Side-chain swaps in a nanobody against an archaeal eL8/eL30/eS12/Gadd45 protein

The nanobody covers a largely polar surface made of one helix, the loop and strand that follow it, and a second helix near the C-terminus. This surface belongs to the target, an archaeal ribosomal protein eL8/eL30/eS12/Gadd45 domain-containing protein. Every structure and outcome here comes from computation, not from measurement.

Target sequence: MPEASQLAKILKDSMKGGKYLLGAKEVVSGMKGSRVILCTKSLPPRLGARVRSEAQRQEVPVVDLKATSSELARMLGRPFRVSVIALRSLGENELKQLQR

Starting nanobody: QVQLAESGGGLVQAGGSLRLSCAASGRTFTIIEMGWFRQAPGKERDFVAGIQISSGYTYYADSVKGRFTITRDNYKNTLYLQMDSLKPEDTAVYYCKGYASYPGTPRYGFVWGQGTLVTVSS

The two are predicted to dock like this:
């Protein structure tokens, strides 16, 4: 798992052009075609089960972040908590880095 | 290539138990996530239970929560599905699925086993 500054760079670069989804409901409903799902450690278990079961069905890898939803929101400059992100664009090297 | 082989299926009375096994074999791979799916006659293949290997996080379909338990034996590289309080609705072919990463290559692969039949009679 990359350090916070490197994670922020990967996220910033990958989220350019609007190629992402935020939030458990949006991720579950729109997951098809995503490169990776990023789950914060503060994701409630019931929502986590829904996200992960859908990721199994859609064959999208899931990465568990050390960050809380509040920390992720601050990293992204967002005014509300972010518990789950789907990245629709991500390079293979960056995916490997996230899965370390 | 990683290969998955299921075993443990059979005929059981309602209320009974079965334990399914999924053995992973092959050269040079890391399994990141595994799961069990099932396909009932005339229906689509559907998710049953999953496990994130590094964290040990387990998760279940609502229909099996509290009755089925997914576990893993790291020594034998084997995934298990303990199925208790079985119902006729659990009758299906059960499939093991894995998501594997191969060191030294950008390749990832989802791999399926060939399935094992579970029949629950009333």
């Amino acid at each position: 798992m990359p350090e916070a500054s490197q994670l922020a760079k990967i996220l910033k670069d990958s989220m350019k052009g609007g190629k992402y989804l935020l939030g458990a409901k949006e991720v579950v409903s729109g997951m098809k075609g995503s490169r990776v799902i990023l789950c914060t450690k503060s994701l409630p278990p019931r929502l986590g089960a829904r996200v992960r079961s859908e990721a199994q069905r859609q064959e999208v890898p899931v990465v568990d972040l050390k960050a809380t939803s509040s920390e992720l929101a601050r990293m992204l400059g967002r005014p509300f908590r972010v518990s789950v992100i789907a990245l629709r664009s991500l390079g293979e090297n960056e995916l490997k880095q996230l899965q370390r | 290539q990683v290969q998955l082989a299921e075993s443990g299926g059979g005929l059981v009375q309602a209320g009974g138990s079965l334990r399914l096994s999924c053995a992973a074999s092959g050269r040079t791979f890391t399994i990141i996530e595994m799961g069990w799916f099932r396909q009932a006659p005339g229906k689509e293949r559907d998710f049953v239970a999953g496990i994130q290997i590094s964290s040990g996080y387990t998760y279940y379909a609502d229909s099996v929560k509290g009755r089925f338990t997914i576990t893993r034996d790291n020594y034998k590289n084997t995934l298990y599905l303990q199925m208790d309080s079985l119902k006729p609705e659990d009758t299906a072919v059960y499939y093991c699925k894995g998501y594997a990463s191969y060191p030294g290559t950008p390749r990832y692969g989802f791999v399926w086993g060939q399935g094992t039949l579970v029949t629950v009679s009333s």

Numbering runs sequentially along each chain, not by an antibody scheme. At the start, target Gln56 hydrogen-bonds to binder Tyr59, Lys97 and the Met34 backbone, and rests against binder Phe37 and Phe47. Binder Asp46 forms a salt bridge with target Arg57, while CDR3 reaches the C-terminal helix. Each mutant is built on and compared with the baseline, the best design so far.

1. With the starting design as the baseline, Ile32→Thr plus Phe110→Asp sharply lowers predicted affinity. Binder Ile32 only grazes target Gln99, while binder Phe110 lies against target Glu59. The mutant cannot be placed reliably on the target. Trading a ring for an acid beside a glutamate may be responsible, but neither swap is tested alone.

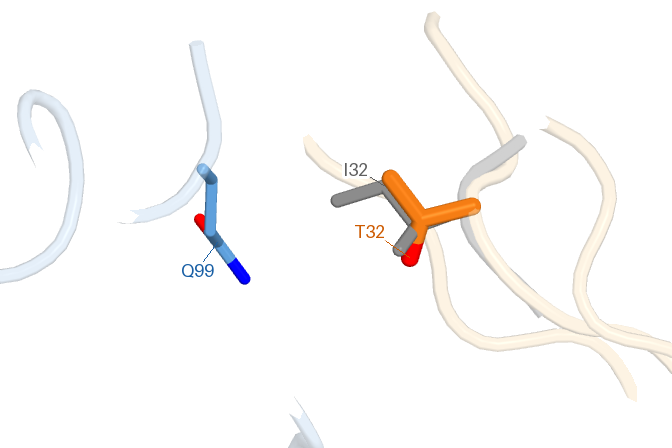
Ile32→Thr near target Gln99, overlaid on the baseline pose, with the old side chain gray, the new one orange and the target blue. The close-ups each come from a single predicted structure, whose polar contacts are dashed; the description keeps to bonds found in a majority of the models.

2. For the mutant with Met34→Gln and Phe110→Glu, the computed strength of binding shrinks greatly, and no dependable complex emerges. Binder Met34 bonds to target Gln56 through its backbone, so its side chain may matter mainly for the nanobody's fold. Binder Glu110 would again bring negative charge near target Glu59.

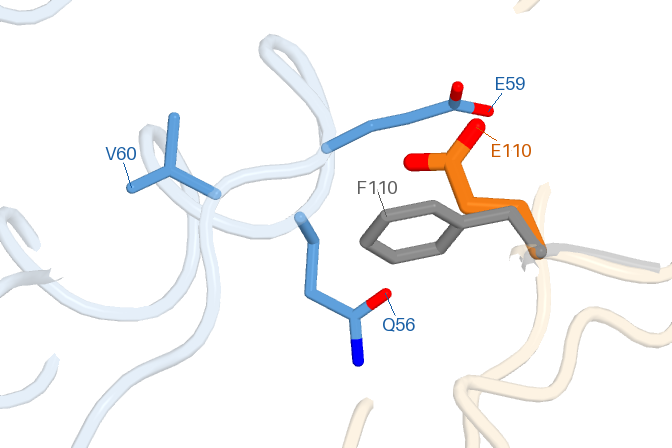
Phe110→Glu, overlaid on the baseline pose, with target Gln56, Glu59 and Val60.

3. Once Met34→Asn and Lys97→Gln are introduced, the nanobody is predicted to become a much weaker binder. Binder Lys97 hydrogen-bonds to both the backbone and side chain of target Gln56, also the partner of binder Met34. The swaps plausibly disturb this network, though the mutant's contacts are uncertain.

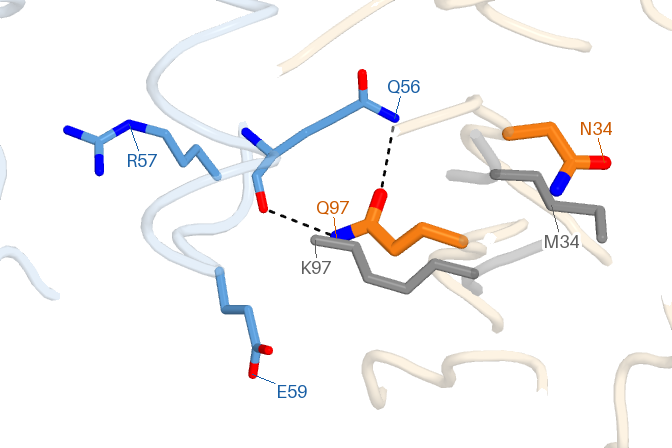
Lys97→Gln and Met34→Asn with target Gln56, Arg57 and Glu59.

4. If Gly50→Ala is introduced, the computed verdict for binding is severe impairment. Binder Gly50 lightly brushes target Gln56, and an added methyl group is enough to leave the binding mode unresolved. The glycine probably provides space that a side chain would fill.

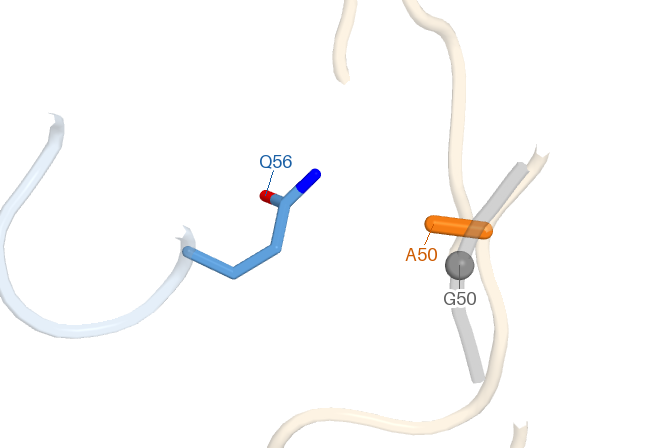
Gly50→Ala beside target Gln56.

5. Predicted affinity following Tyr59→Leu and Phe110→Val turns out far lower, with no trustworthy placement. Binder Tyr59 lies along target Ala49, Arg52, Ser53 and Gln56, hydrogen-bonding to the last. Leucine cannot make that bond, and both swaps give up broad aromatic faces, so either could contribute.

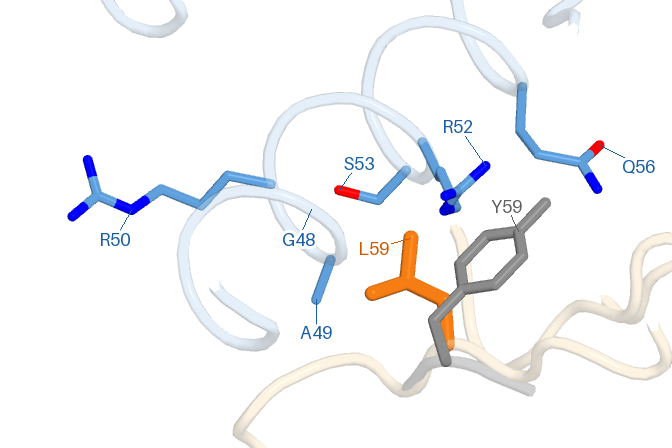
Tyr59→Leu, overlaid on the baseline pose, with target Ala49, Arg52, Ser53 and Gln56.

6. The thing to know about Gly50→Asp is that it greatly weakens the modelled interaction. As with alanine, the nanobody finds no convincing fit. Since neutral and charged replacements both fare badly, crowding near target Gln56 is a simpler explanation than charge.

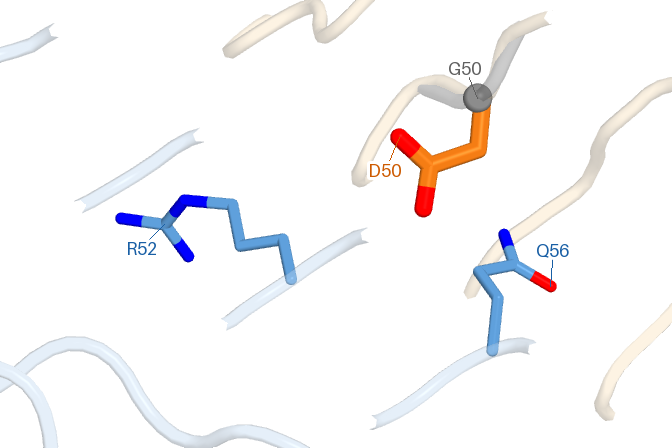
Gly50→Asp, overlaid on the baseline pose, with target Arg52 and Gln56.

7. Against the baseline, Gln52→Ile with Phe110→Leu lowers expected affinity steeply and leaves the pose in doubt. Binder Gln52 skims target Val62 and Asp64. Isoleucine removes a polar group there, while leucine removes the ring beside target Glu59, and their effects cannot be separated.

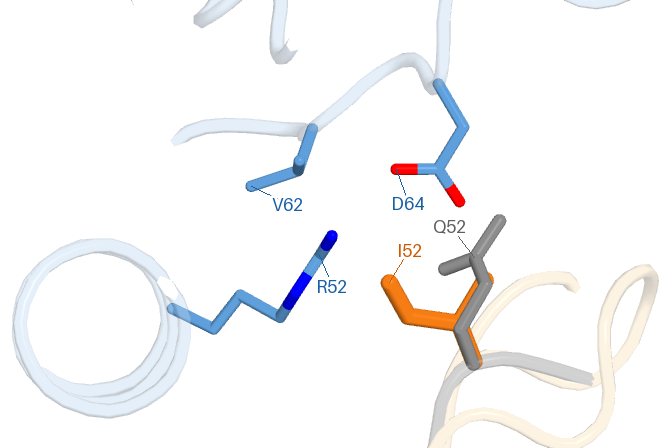
Gln52→Ile, overlaid on the baseline pose, with target Arg52, Val62 and Asp64.

8. For the mutant with Gly35→Pro and Tyr99→Ile, predicted binding strength shrinks drastically. Binder Gly35 sits at the edge of target Gln56, and binder Tyr99 rests on target Pro61. Proline may distort the backbone, and isoleucine may cover less than the ring does, but no reliable structure confirms either idea.

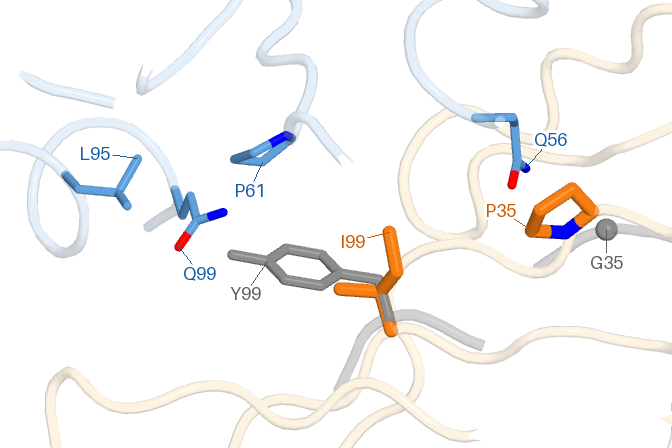
Tyr99→Ile and Gly35→Pro, overlaid on the baseline pose, with target Gln56, Pro61, Leu95 and Gln99.

9. Once Tyr108→Ser is introduced, the nanobody becomes a much tighter binder in the prediction, and this mutant is the new baseline. The tyrosine contacts target Leu95, Lys96 and Gln99, hydrogen-bonding to Gln99, whereas serine scarcely reaches this helix. However, binder Tyr99 now bonds to target Gln99, and binder Glu33 meets target Val62 and bonds to its backbone. The bulky ring may have kept the rest of the interface from settling.

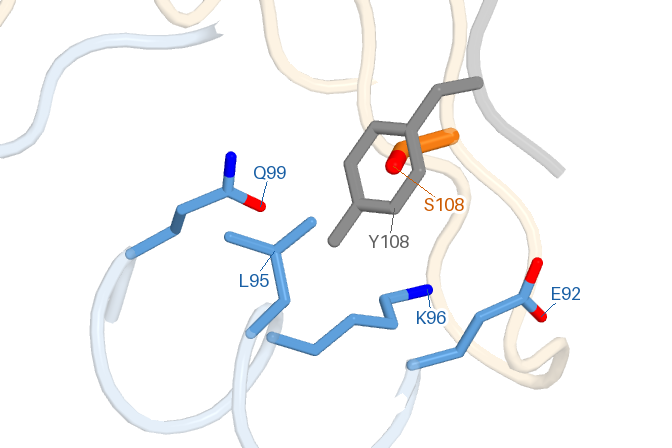
Tyr108→Ser with target Glu92, Leu95, Lys96 and Gln99.

10. If Glu33→Gln and Phe110→Trp are introduced, the predicted verdict is improvement, and both are carried forward. Binder Gln33 keeps the bond to the target Val62 backbone. Tryptophan covers target Glu59, Val60 and Pro61, as phenylalanine does, and its ring NH allows a new bond to the Glu59 backbone. Binder Lys97 trades its bond to the target Gln56 side chain for a salt bridge with Glu59. The gain belongs to the pair.

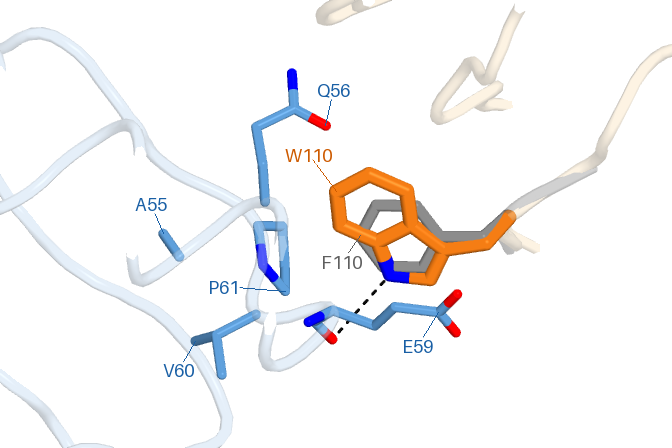
Phe110→Trp with target Glu59, Val60 and Pro61.

11. Computed affinity following Tyr99→Arg and Pro103→Trp turns out lower. The arginine retains contact with target Pro61 and hydrogen-bonds to target Gln99. Binder Pro103 grazes target Lys96, but its replacement finds no lasting partner. Elsewhere, binder Trp110 loses target Pro61 and binder Trp112 loses a bond to target Glu59, suggesting a looser fit on that loop.

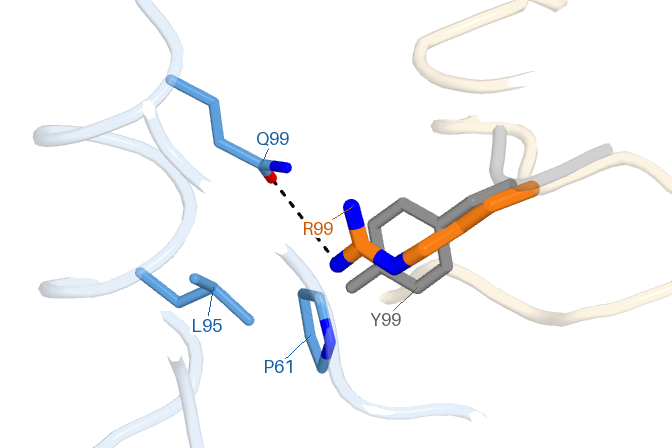
Tyr99→Arg with target Pro61, Leu95 and Gln99.

12. The point about Gln33→Ala with Tyr59→Trp is that the pair greatly weakens the predicted interaction. Alanine gives up the bond to target Val62. Tryptophan stays on the helix but bonds to target Ser53 instead of Gln56. Binder Met34 also loses its bond to target Gln56, and binder Asp46 its salt bridge to target Arg57, as though the nanobody has shifted.

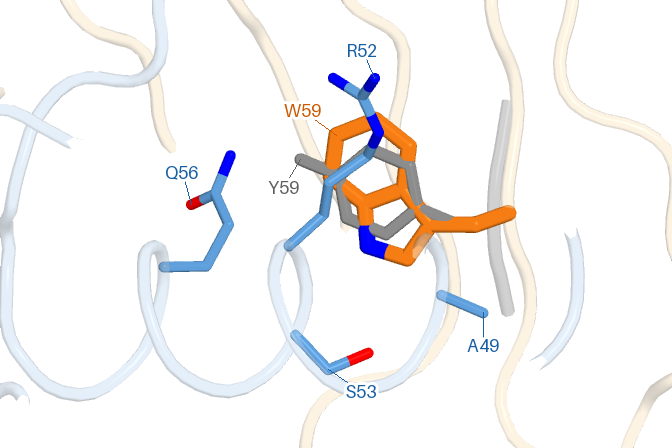
Tyr59→Trp with target Ala49, Arg52, Ser53 and Gln56.

13. Relative to the baseline, Lys97→Tyr plus Pro106→Val lowers modelled affinity by a wide margin, leaving no credible pose. Binder Pro106 only skirts target Glu92, Asn93 and Lys96, though it may shape CDR3. Binder Lys97 links the target Gln56 backbone and Glu59, a role that a bulky, uncharged tyrosine is unlikely to fill.

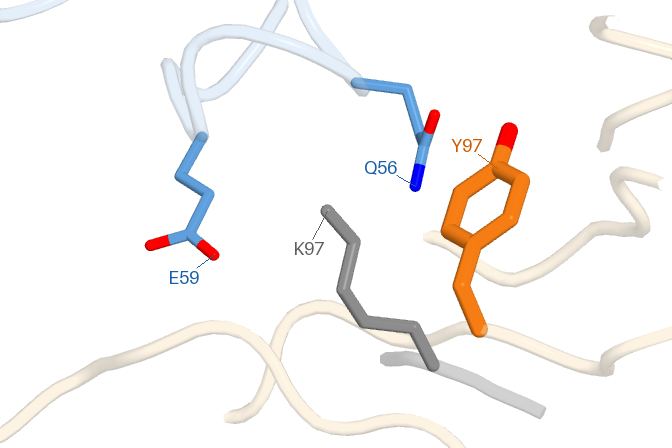
Lys97→Tyr with target Gln56 and Glu59.

14. For the Ser101→Glu mutant, predicted binding strength persists at about the same level, and the baseline keeps serine. Faint contact with target Lys96 and Gln99 gives way to a salt bridge with Lys96. Surface ion pairs often barely repay the cost of displacing water, which may apply here.

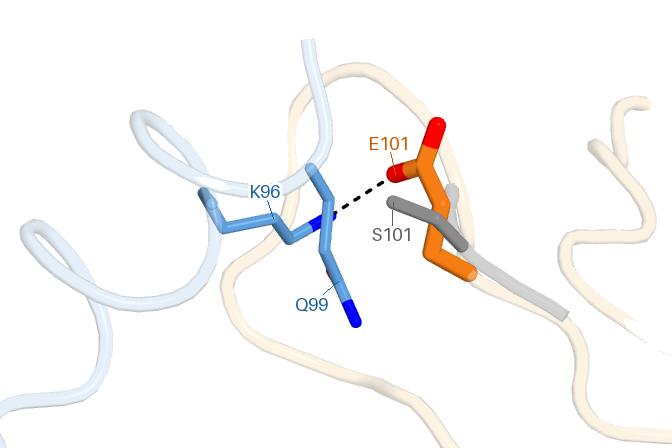
Ser101→Glu with target Lys96 and Gln99.

15. Once Tyr59→Lys is introduced, the nanobody is expected to be a far weaker binder, and its position becomes uncertain. This swap isolates binder Tyr59. A flexible lysine probably cannot replace a ring that both lies along the target helix and bonds to its Gln56.

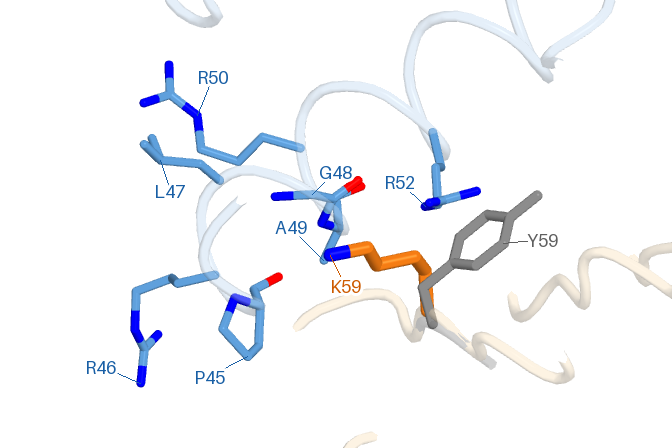
Tyr59→Lys, overlaid on the baseline pose, with target Arg46, Ala49, Arg50 and Arg52.

16. If Ser55→Thr and Tyr57→Ile are introduced, the computed verdict is improvement, and both join the baseline. Threonine keeps serine's hydrogen bond to target Asp64 and, with its extra methyl group, also nestles against that residue. Isoleucine stays against target Arg52 but gives up tyrosine's bond to the target Pro45 backbone, while binder Gln52 loses its packing against target Asp64. A snugger CDR2 fit may outweigh these losses, though neither swap can take sole credit.

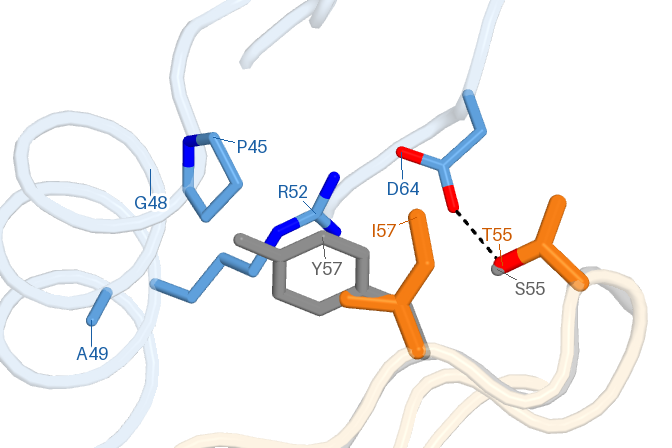
Tyr57→Ile and Ser55→Thr with target Pro45, Arg52 and Asp64.

17. Expected affinity following Gly35→Asn and Tyr102→Asp turns out much lower, without a well-defined complex. Asparagine may crowd target Gln56. Binder Tyr102 bonds to target Lys96 through its own backbone, so that contact does not explain any need for tyrosine.

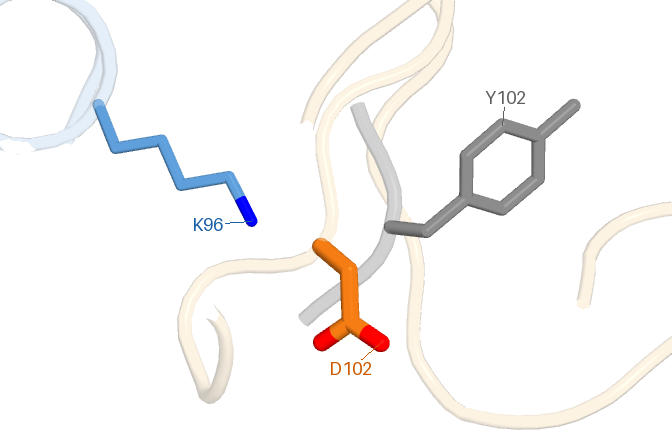
Tyr102→Asp beside target Lys96.

18. The thing to know about Tyr59→Pro with Tyr99→Gln is that the pair severely weakens the computed interaction, and the pose is unreliable. Proline removes the ring and hydroxyl that meet target Gln56. Glutamine might still bond to target Gln99, but offers no aromatic face to target Pro61.

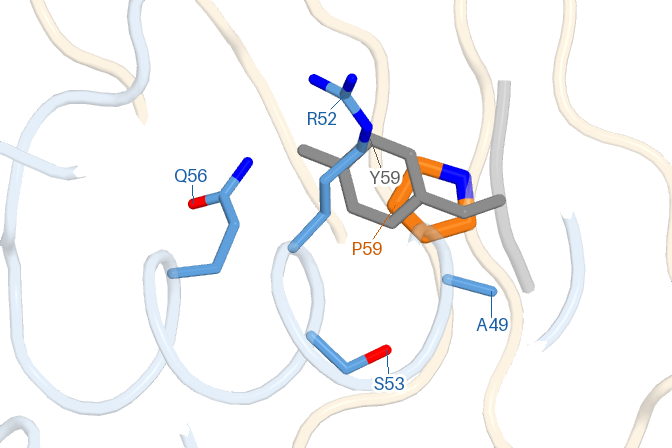
Tyr59→Pro with target Ala49, Arg52, Ser53 and Gln56.

19. Compared with the baseline, Thr55→Ala keeps predicted affinity about level, so threonine stays. Alanine still touches target Asp64 but loses the hydrogen bond. Binder Gln52 now bonds to that aspartate, and it and binder Ile57 both press against it, which may compensate.

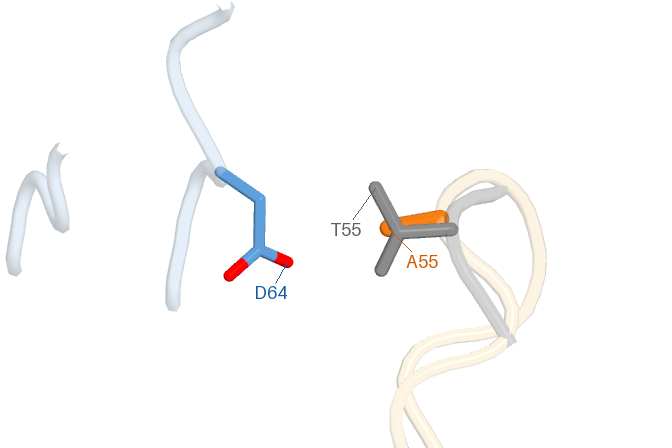
Thr55→Ala beside target Asp64.

The best design overall is mutant 16, carrying Glu33→Gln, Ser55→Thr, Tyr57→Ile, Tyr108→Ser and Phe110→Trp. It is predicted to bind far better than the starting nanobody, and its interface is modelled with confidence.

Final nanobody: QVQLAESGGGLVQAGGSLRLSCAASGRTFTIIQMGWFRQAPGKERDFVAGIQISTGITYYADSVKGRFTITRDNYKNTLYLQMDSLKPEDTAVYYCKGYASYPGTPRSGWVWGQGTLVTVSS

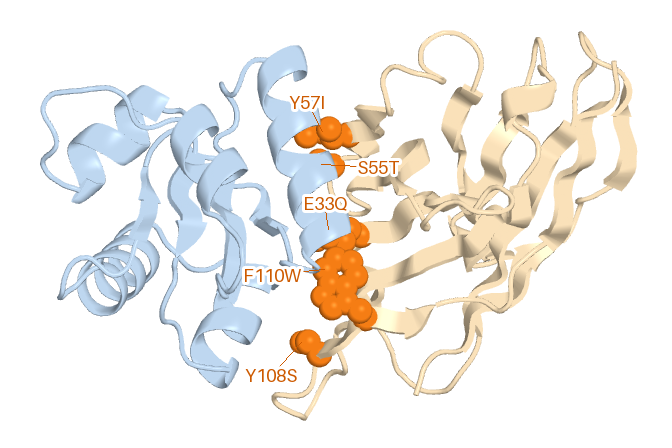
The final complex, with the target pale blue, the binder pale orange and side chains that differ from the start as orange spheres.

The predictions favor a binder that surrounds target Gln56 with Tyr59, Phe37, Phe47, Lys97 and the Met34 backbone, and keeps glycine at position 50. Complementary charges flank this center, with binder Asp46 facing target Arg57 and binder Lys97 facing target Glu59. Along the target's loop and strand, they favor aromatic side chains at binder positions 99 and 110, and glutamines at 33 and 52 that bond to the target Val62 backbone. Binder Thr55 and Ile57 work well together, although alanine also serves at 55. Target Lys96 is held largely by the CDR3 backbone, and a small serine is preferred to tyrosine at binder position 108.

The clearest things to avoid in the binder are a side chain at 50 and the replacement of Tyr59. Replacing Met34, Gly35, Lys97 or Tyr99, or removing the ring at 110, also looks unfavorable, although that evidence comes only from paired swaps. An added salt bridge to target Lys96 brings no predicted benefit.